Mutating an antibody against an actinomycete SH3 domain-containing protein

The target, a histone acetyltransferase Rv0428c-like SH3 domain-containing protein from Actinomycetes, is represented by this sequence: MQTPGELLATLPLGTRVVVRHRISGGFTDSLGDLMSLDASTCTVRTRRGDDVVRLDDVTAAKTVPPAPPRRAPRRRPTGDGPDR

The starting binder is an antibody Fv: VH: EVQLVESGGGLVQPGGSLRLSCAASGFTFSTYYMNWVRQAPGKGLEWVGEIEHTVKGTTTHYAESVKGRFTISRDDSKNSLYLQMNSLKTEDTAVYYCARPGPSKSSSSGSDSDEDPWGQGTTVTVSS VL: DIVMTQTPLSLSVTPGQPASISCKSSQSLSVWGLNIYLNWVLQKPGQSPQRLIYEASNRSSGVPDRFSGSGSGTDFTLKISRVEAEDVGVYYCMQDLEPLTFGQGTKLEIK

The two are predicted to dock like this:
Amino acid sequence: MQTPGELLATLPLGTRVVVRHRISGGFTDSLGDLMSLDASTCTVRTRRGDDVVRLDDVTAAKTVPPAPPRRAPRRRPTGDGPDR
Amino acid sequence: EVQLVESGGGLVQPGGSLRLSCAASGFTFSTYYMNWVRQAPGKGLEWVGEIEHTVKGTTTHYAESVKGRFTISRDDSKNSLYLQMNSLKTEDTAVYYCARPGPSKSSSSGSDSDEDPWGQGTTVTVSS
Amino acid sequence: DIVMTQTPLSLSVTPGQPASISCKSSQSLSVWGLNIYLNWVLQKPGQSPQRLIYEASNRSSGVPDRFSGSGSGTDFTLKISRVEAEDVGVYYCMQDLEPLTFGQGTKLEIK
């Protein structure tokens, strides 16, 4: 059975993830882009800033599809800005 | 203290252009998605568009009403957000705000401000 | 787009009485249920908007405790336990799970 840290280690940086982790008083979810991972921590860049999470505190993780582009007719394959 | 200060509004004729700026301070600007929101006179708040943080190539998204006419950009070295408005229409008349998303509840990042400021806004009037 | 629907669109409240505003979203405002991407924003007359509530139930700094938020999934409520004259303005719910969308606004007046 793969641990959440092992799952995160298989992902390319920039992958959108949700990471459930312990905090004082309970648990929270960090939803955003996986920016870095080392032996002890990962960094998730959320819409609300970077969450630096101790891997020992992670209880679950999964990938999340990228947010769909609003009113765009096609997926964004490589670039920034409006797509045709 | 977290601050967002919009500038660059003014009176312009239909078909004209304006460039709005938003100066940010008091938080790590480069790590946030940033938004433009507008409010026409006597109306509710309307999202205009967003720009992602720079690590994923600074992707932008726009409301259908402005798509193709407005361009959002950012300069993280200046803590600044921009809105280039072209082909302006009378219905673009509004107060324009820049906005930051709310704070994270993560304990591992230290404290973020629990205040999500709105600036004073900058007024754009499109009239012949 | 996540559509945000507020009810009522207008309230007229006697000072000291409670007020309640409902907000419904067209889809869930959380991925796993712990973080709720719902905010309440107040715009007082002649002023810029200000955030009152984030994560459905957390008051922003300086917001009086007579304001409370609740809800999860798609159904959210803002309550004011005792309305005061300074509470006059337009209240918006707003989601930040996806690109921002706002409810239509609820105008609160004192009668």

Antibody residues carry HC or LC for heavy or light chain, and unprefixed residues belong to the target. Numbering runs sequentially along each chain rather than following an antibody scheme. All structures and binding effects here are computed, not measured.

At the starting site, HC Glu50 forms a salt bridge with the target's Arg47, while LC Glu55 and LC Asp96 pair with Arg48. The CDR-L1 loop lies across strands bearing Val18, Arg20, Thr28 and Asp29, and CDR-H2 reaches Asp33 and Met35. Each trial is compared with the working design, the best one so far.

Trial 1. Changing LC asparagine 35 to aspartate gives much tighter predicted binding than the starting design. Both side chains hydrogen-bond to Thr28 and rest against Asp29, but aspartate gives up a bond to the Asp29 backbone. Placing one acid beside another hardly explains the gain. It may come from an accompanying shift in pose, which trades several contacts for new ones: HC Thr31 to Arg45, HC Tyr33 to Thr46 and HC Val55 to Leu13. The mutation is kept.

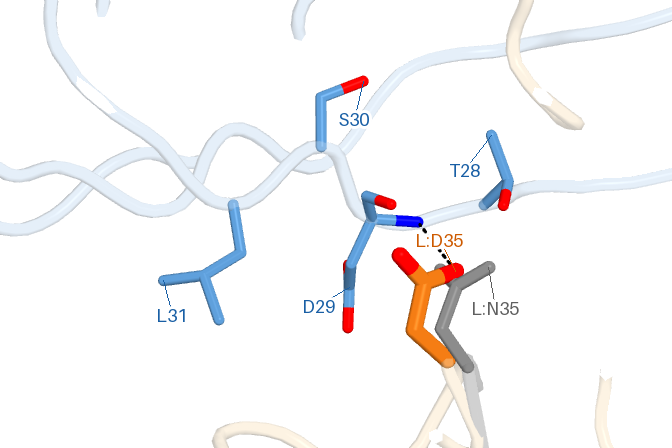
LC asparagine 35 to aspartate near Thr28 and Asp29, with the old side chain gray, the new one orange and target residues blue. Only one of the repeated predictions is pictured each time, with dashes for its possible hydrogen bonds; the discussion ignores those that don't recur across predictions.

Trial 2. Consider LC tryptophan 32 to proline with LC isoleucine 36 to phenylalanine. Predicted affinity falls sharply, and both are discarded. The tryptophan covers Val18, Arg20, Asp29 and Ala60 through Lys62, and the isoleucine's backbone bonds to Arg48. The variant cannot be placed reliably. Losing the broad aromatic surface is a plausible cause, though neither mutation is tested alone.

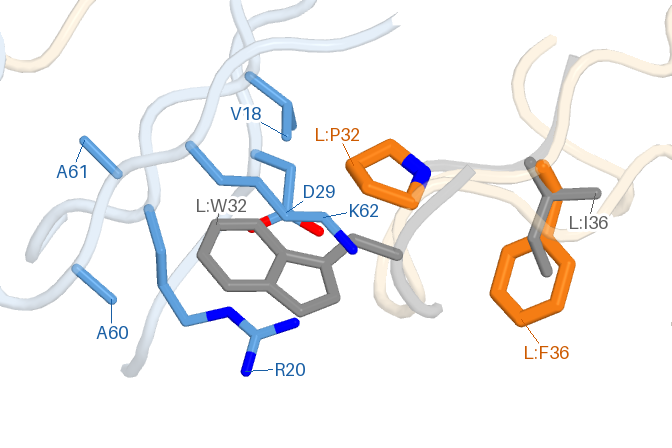
LC tryptophan 32 to proline and LC isoleucine 36 to phenylalanine, overlaid on the earlier pose near Val18, Arg20 and Lys62.

Trial 3. Taken alone, HC serine 113 to alanine is predicted to bind far less tightly, so serine stays. Neither residue holds a lasting target contact. Elsewhere, HC Thr31 leaves Asp50 and HC Tyr32 leaves Arg48. The hydroxyl might help shape CDR-H3, but the contacts leave so large an effect unexplained.

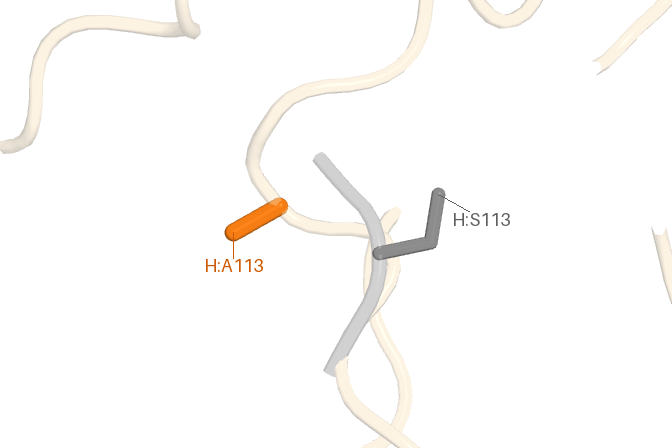
HC serine 113 to alanine, with the old binder overlaid on the new pose and no target residue close enough to draw.

Trial 4. For HC threonine 31 to arginine, we'd expect weaker binding than the working design's. Threonine lies against Arg45 and Asp50, and its backbone bonds to Arg45. Arginine retains only the Asp50 contact, perhaps because its positive charge is unwelcome beside Arg45. Threonine stays.

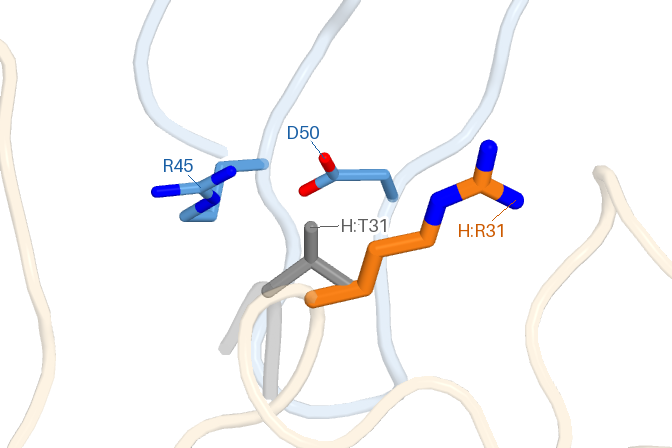
HC threonine 31 to arginine beside Arg45 and Asp50.

Trial 5. Our model suggests that HC glutamate 50 to glutamine hinders recognition of the target. The salt bridge with Arg47 becomes an ordinary hydrogen bond. Because glutamine is nearly the same shape but neutral, the comparison points to charge as the useful property. Glutamate is retained.

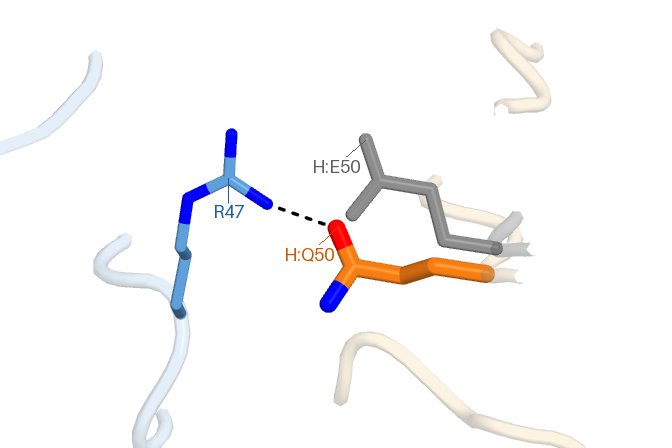
HC glutamate 50 to glutamine beside Arg47.

Trial 6. Changing LC leucine 97 to asparagine gives much looser predicted binding and is not adopted. Leucine only grazes Arg16, Leu31 and Arg47, and the variant has no dependable pose. Such faint contacts do not explain the loss, although the hydrophobic side chain may support CDR-L3 itself.

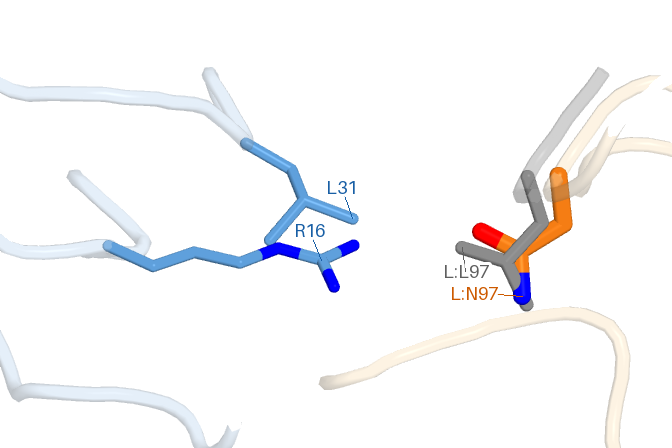
LC leucine 97 to asparagine near Arg16 and Leu31.

Trial 7. Consider HC serine 104 to histidine with HC serine 107 to asparagine. Modelled affinity is lowered, and both serines stay. HC Ser104 bonds backbone to backbone with Arg48 and touches Gly49. Histidine instead bonds to Thr28, Asp29 and Asp51, while the previously unengaged HC position 107 brushes Asp50 and Asp51. Backbone bonds from HC Thr31 and LC Ile36 also disappear, so the new bonds may not repay those lost.

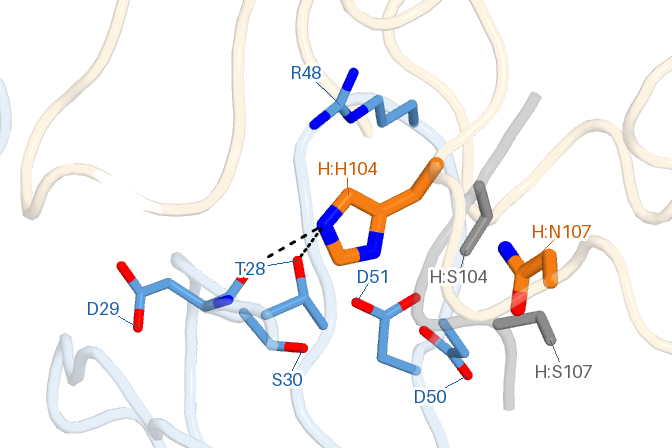
HC serine 104 to histidine and HC serine 107 to asparagine near Thr28, Arg48 and Asp51, with the old binder overlaid on the new pose.

Trial 8. The HC valine 55 to isoleucine variant is predicted to bind far less tightly and is dropped. Valine nestles against Leu13, Gly14 and Met35, whereas isoleucine finds no stable contact. Backbone bonds to Arg45, Arg48 and Asp29 are lost elsewhere. Both residues are hydrophobic, so the patch probably selects for size and shape.

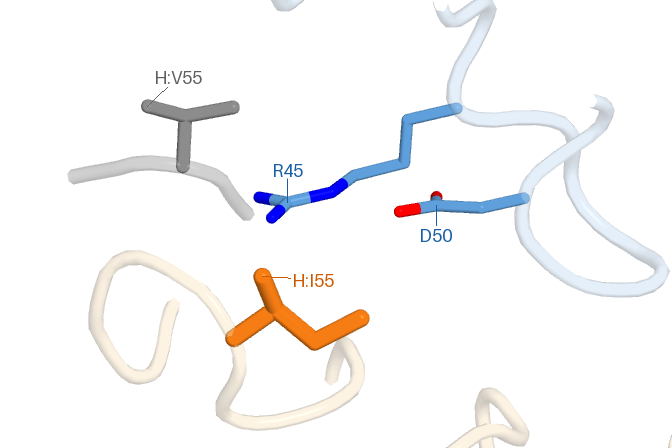
HC valine 55 to isoleucine with Arg45 and Asp50, the old binder overlaid on the new pose.

Trial 9. For HC valine 55 to proline with HC lysine 105 to proline, we'd expect much weaker binding. The first proline preserves valine's contacts, but the second loses lysine's hydrogen bond to Thr28 and only skims Arg48. Some LC contacts with Asp29 and Arg48 also go. Proline restricts the backbone, so either mutation could distort its loop. Neither is kept.

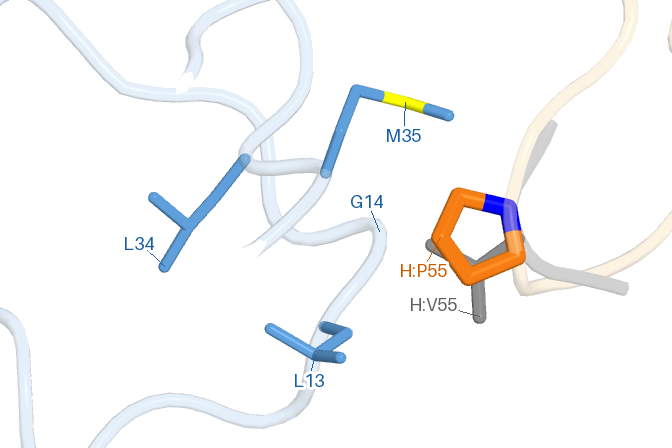
HC valine 55 to proline beside Leu13, Gly14 and Met35.

Trial 10. Our model suggests that HC lysine 105 to tyrosine with LC aspartate 35 to tyrosine greatly hinders recognition. Both original residues hydrogen-bond to Thr28, and two bulky rings may crowd that spot. With no trustworthy pose for the variant, this remains a guess. The pair is discarded.

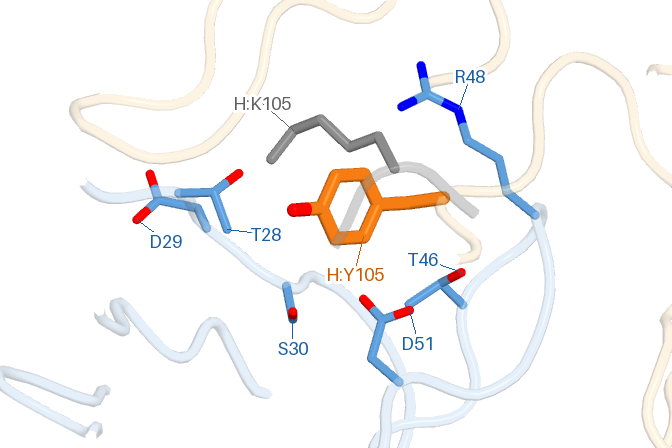
HC lysine 105 to tyrosine, overlaid on the earlier pose near Thr28, Arg48 and Asp51.

Trial 11. Changing HC proline 103 to glycine loosens predicted binding. Proline scarcely reaches Arg48, while glycine bonds to it through the backbone. The pose moves, adding a salt bridge from LC Asp35 to Arg48 but costing the HC Thr31 bond to Arg45 and the HC Tyr33 contact with Thr46. A more flexible loop may also cost more to order on binding. Proline stays.

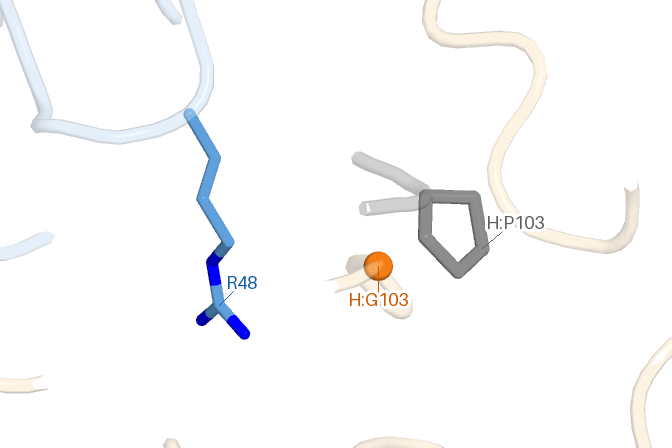
HC proline 103 to glycine beside Arg48, with the old binder overlaid on the new pose.

Trial 12. Consider HC glutamate 52 to valine. Relative to the working design, predicted affinity is raised. Glutamate sits close to the similarly negative Asp33, whereas valine is neutral and leans against Arg45. Relieving repulsion while adding packing probably outweighs a lost contact between LC Pro99 and Arg47. The mutation is carried forward.

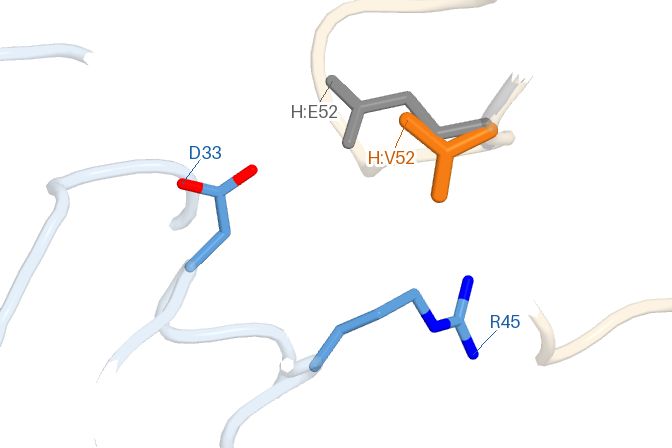
HC glutamate 52 to valine near Asp33 and Arg45.

Trial 13. Taken together, HC threonine 54 to arginine and LC isoleucine 36 to tyrosine are predicted to tighten binding, and both join the working design. Threonine hardly meets Asp33 or Met35, but arginine forms a salt bridge with Asp33, despite approaching the positive Arg47. Tyrosine loses isoleucine's backbone bond to Arg48 and makes no persistent contact. The bridge is an appealing explanation, but this pairing cannot separate the contributions.

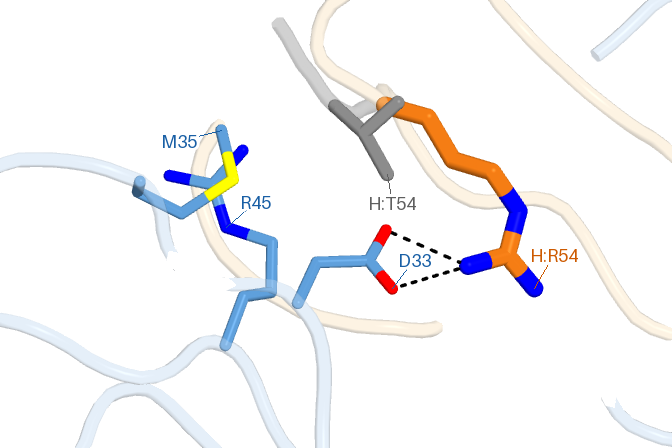
HC threonine 54 to arginine near Asp33, Met35 and Arg45.

Trial 14. For HC lysine 105 to proline by itself, we'd expect weaker binding. Although close to the positive Arg48, lysine now hydrogen-bonds to Thr28, Asp29 and Asp51. Proline merely brushes Ile23, Thr28 and Arg48, and neighbouring HC Ser104 loses its hold on Arg48 and Gly49. Lysine seems to offer both polar reach and a suitable backbone shape, and it stays.

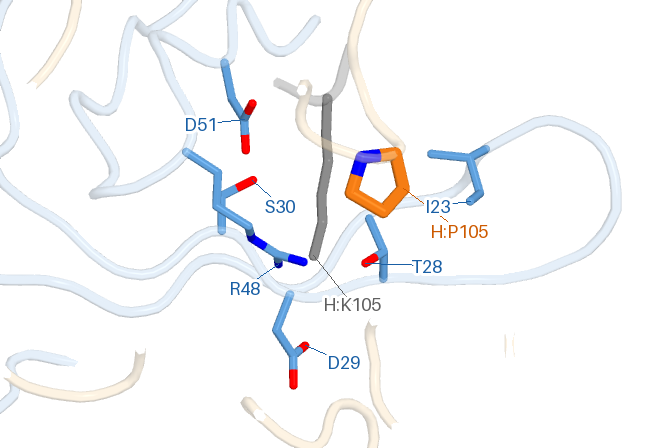
HC lysine 105 to proline near Thr28, Asp29, Arg48 and Asp51.

Trial 15. Our model suggests that HC threonine 58 to serine with HC serine 107 to arginine strongly hinders recognition. Neither original residue steadily engages the target, nor does the new serine. Arginine reaches the Arg48 backbone, but HC Ser104 loses its own bond there and HC Thr31 leaves Arg45. The new contact may displace better ones, though either mutation could contribute. Both are dropped.

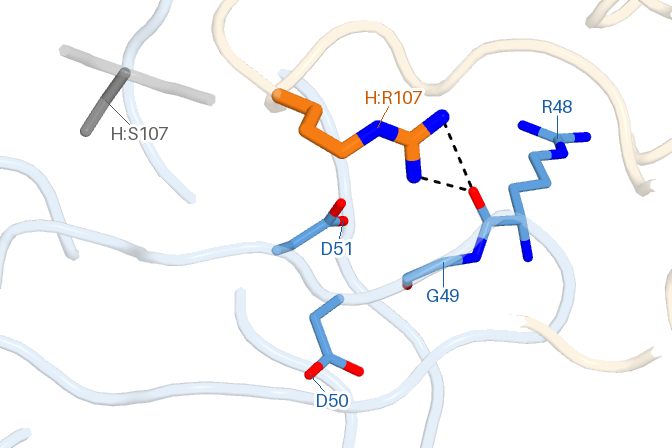
HC serine 107 to arginine near Arg48 through Asp51, with the old binder overlaid on the new pose.

Trial 16. Changing HC arginine 54 to asparagine and HC glycine 102 to alanine gives much looser predicted binding, so neither is kept. Asparagine touches Met35 but reduces the Asp33 salt bridge to a hydrogen bond. Alanine, like glycine, only grazes Arg48, yet nearby HC Lys105 loses its bond to Thr28. Lost charge, a disturbed CDR-H3 or both could be responsible.

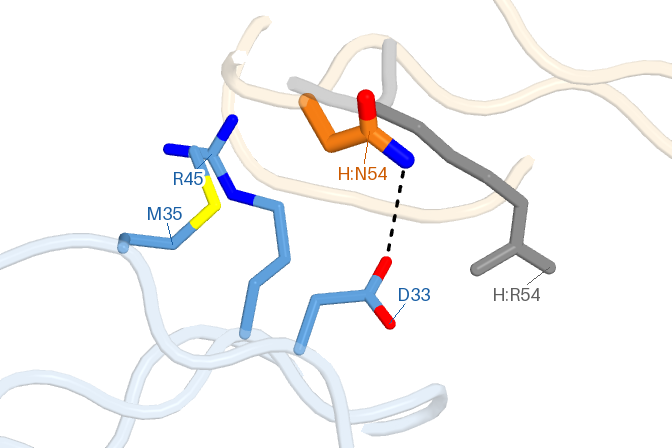
HC arginine 54 to asparagine near Asp33, Met35 and Arg45.

Trial 17. Consider LC proline 99 to tyrosine. Predicted affinity is about unchanged. Both residues lie against Arg70, and tyrosine exchanges proline's contact with Arg47 for a hydrogen bond to the Pro68 backbone. The trade appears even, and proline remains.

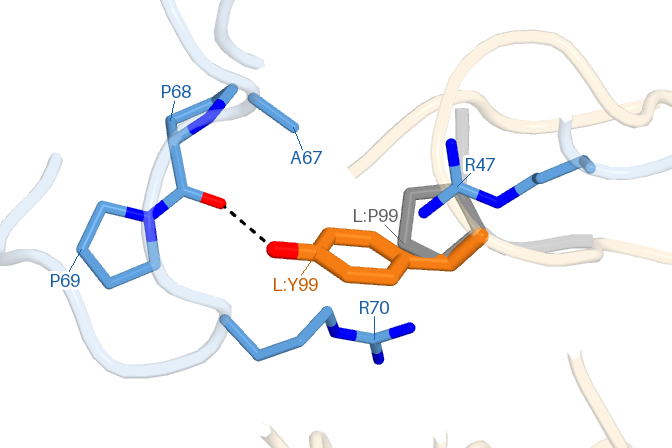
LC proline 99 to tyrosine near Arg47, Pro68 and Arg70.

The best design overall comes from trial 13: VH: EVQLVESGGGLVQPGGSLRLSCAASGFTFSTYYMNWVRQAPGKGLEWVGEIVHRVKGTTTHYAESVKGRFTISRDDSKNSLYLQMNSLKTEDTAVYYCARPGPSKSSSSGSDSDEDPWGQGTTVTVSS VL: DIVMTQTPLSLSVTPGQPASISCKSSQSLSVWGLDYYLNWVLQKPGQSPQRLIYEASNRSSGVPDRFSGSGSGTDFTLKISRVEAEDVGVYYCMQDLEPLTFGQGTKLEIK

It combines LC asparagine 35 to aspartate, HC glutamate 52 to valine, HC threonine 54 to arginine and LC isoleucine 36 to tyrosine. Its interface is modelled with confidence, and its predicted binding is far stronger than the starting design's.

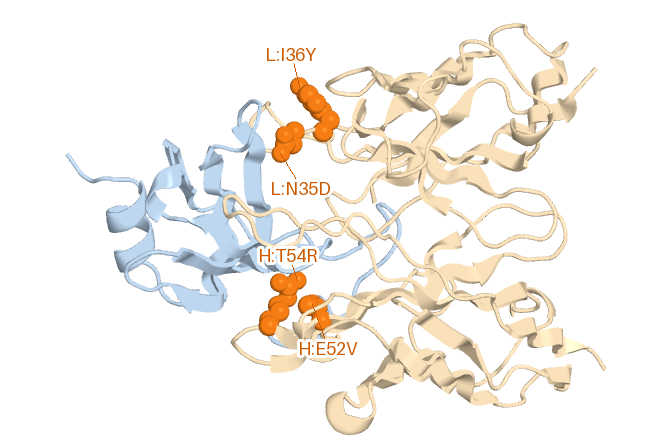
The final complex, with the target pale blue, the binder pale orange and the mutated side chains as orange spheres.

For this target, the predictions favor charges matched to each part of the surface. Arg47 prefers an acid at HC position 50, and Arg48 is paired with LC Glu55 and LC Asp96, though those two are untested. Near Asp33, the preference is for neutral valine over glutamate at HC position 52 and, judging from paired mutations, arginine at HC position 54. Aspartate is strongly favored over asparagine at LC position 35, perhaps through its effect on the pose.

They also favor a compact hydrophobic residue at HC position 55 against Leu13 and Met35, threonine at HC position 31 beside Arg45, and lysine at HC position 105 reaching Thr28. Less directly, they support a broad aromatic at LC position 32 and a small residue at HC position 104 that preserves the backbone bond to Arg48.

The predictions argue against added bulk at HC position 55, against exchanging established backbone bonds for new side-chain contacts, and against assuming that a residue with little contact is free to change. HC Pro103, HC Ser113 and LC Leu97 hardly engage the target when tested, yet the replacement tried at each weakens predicted binding.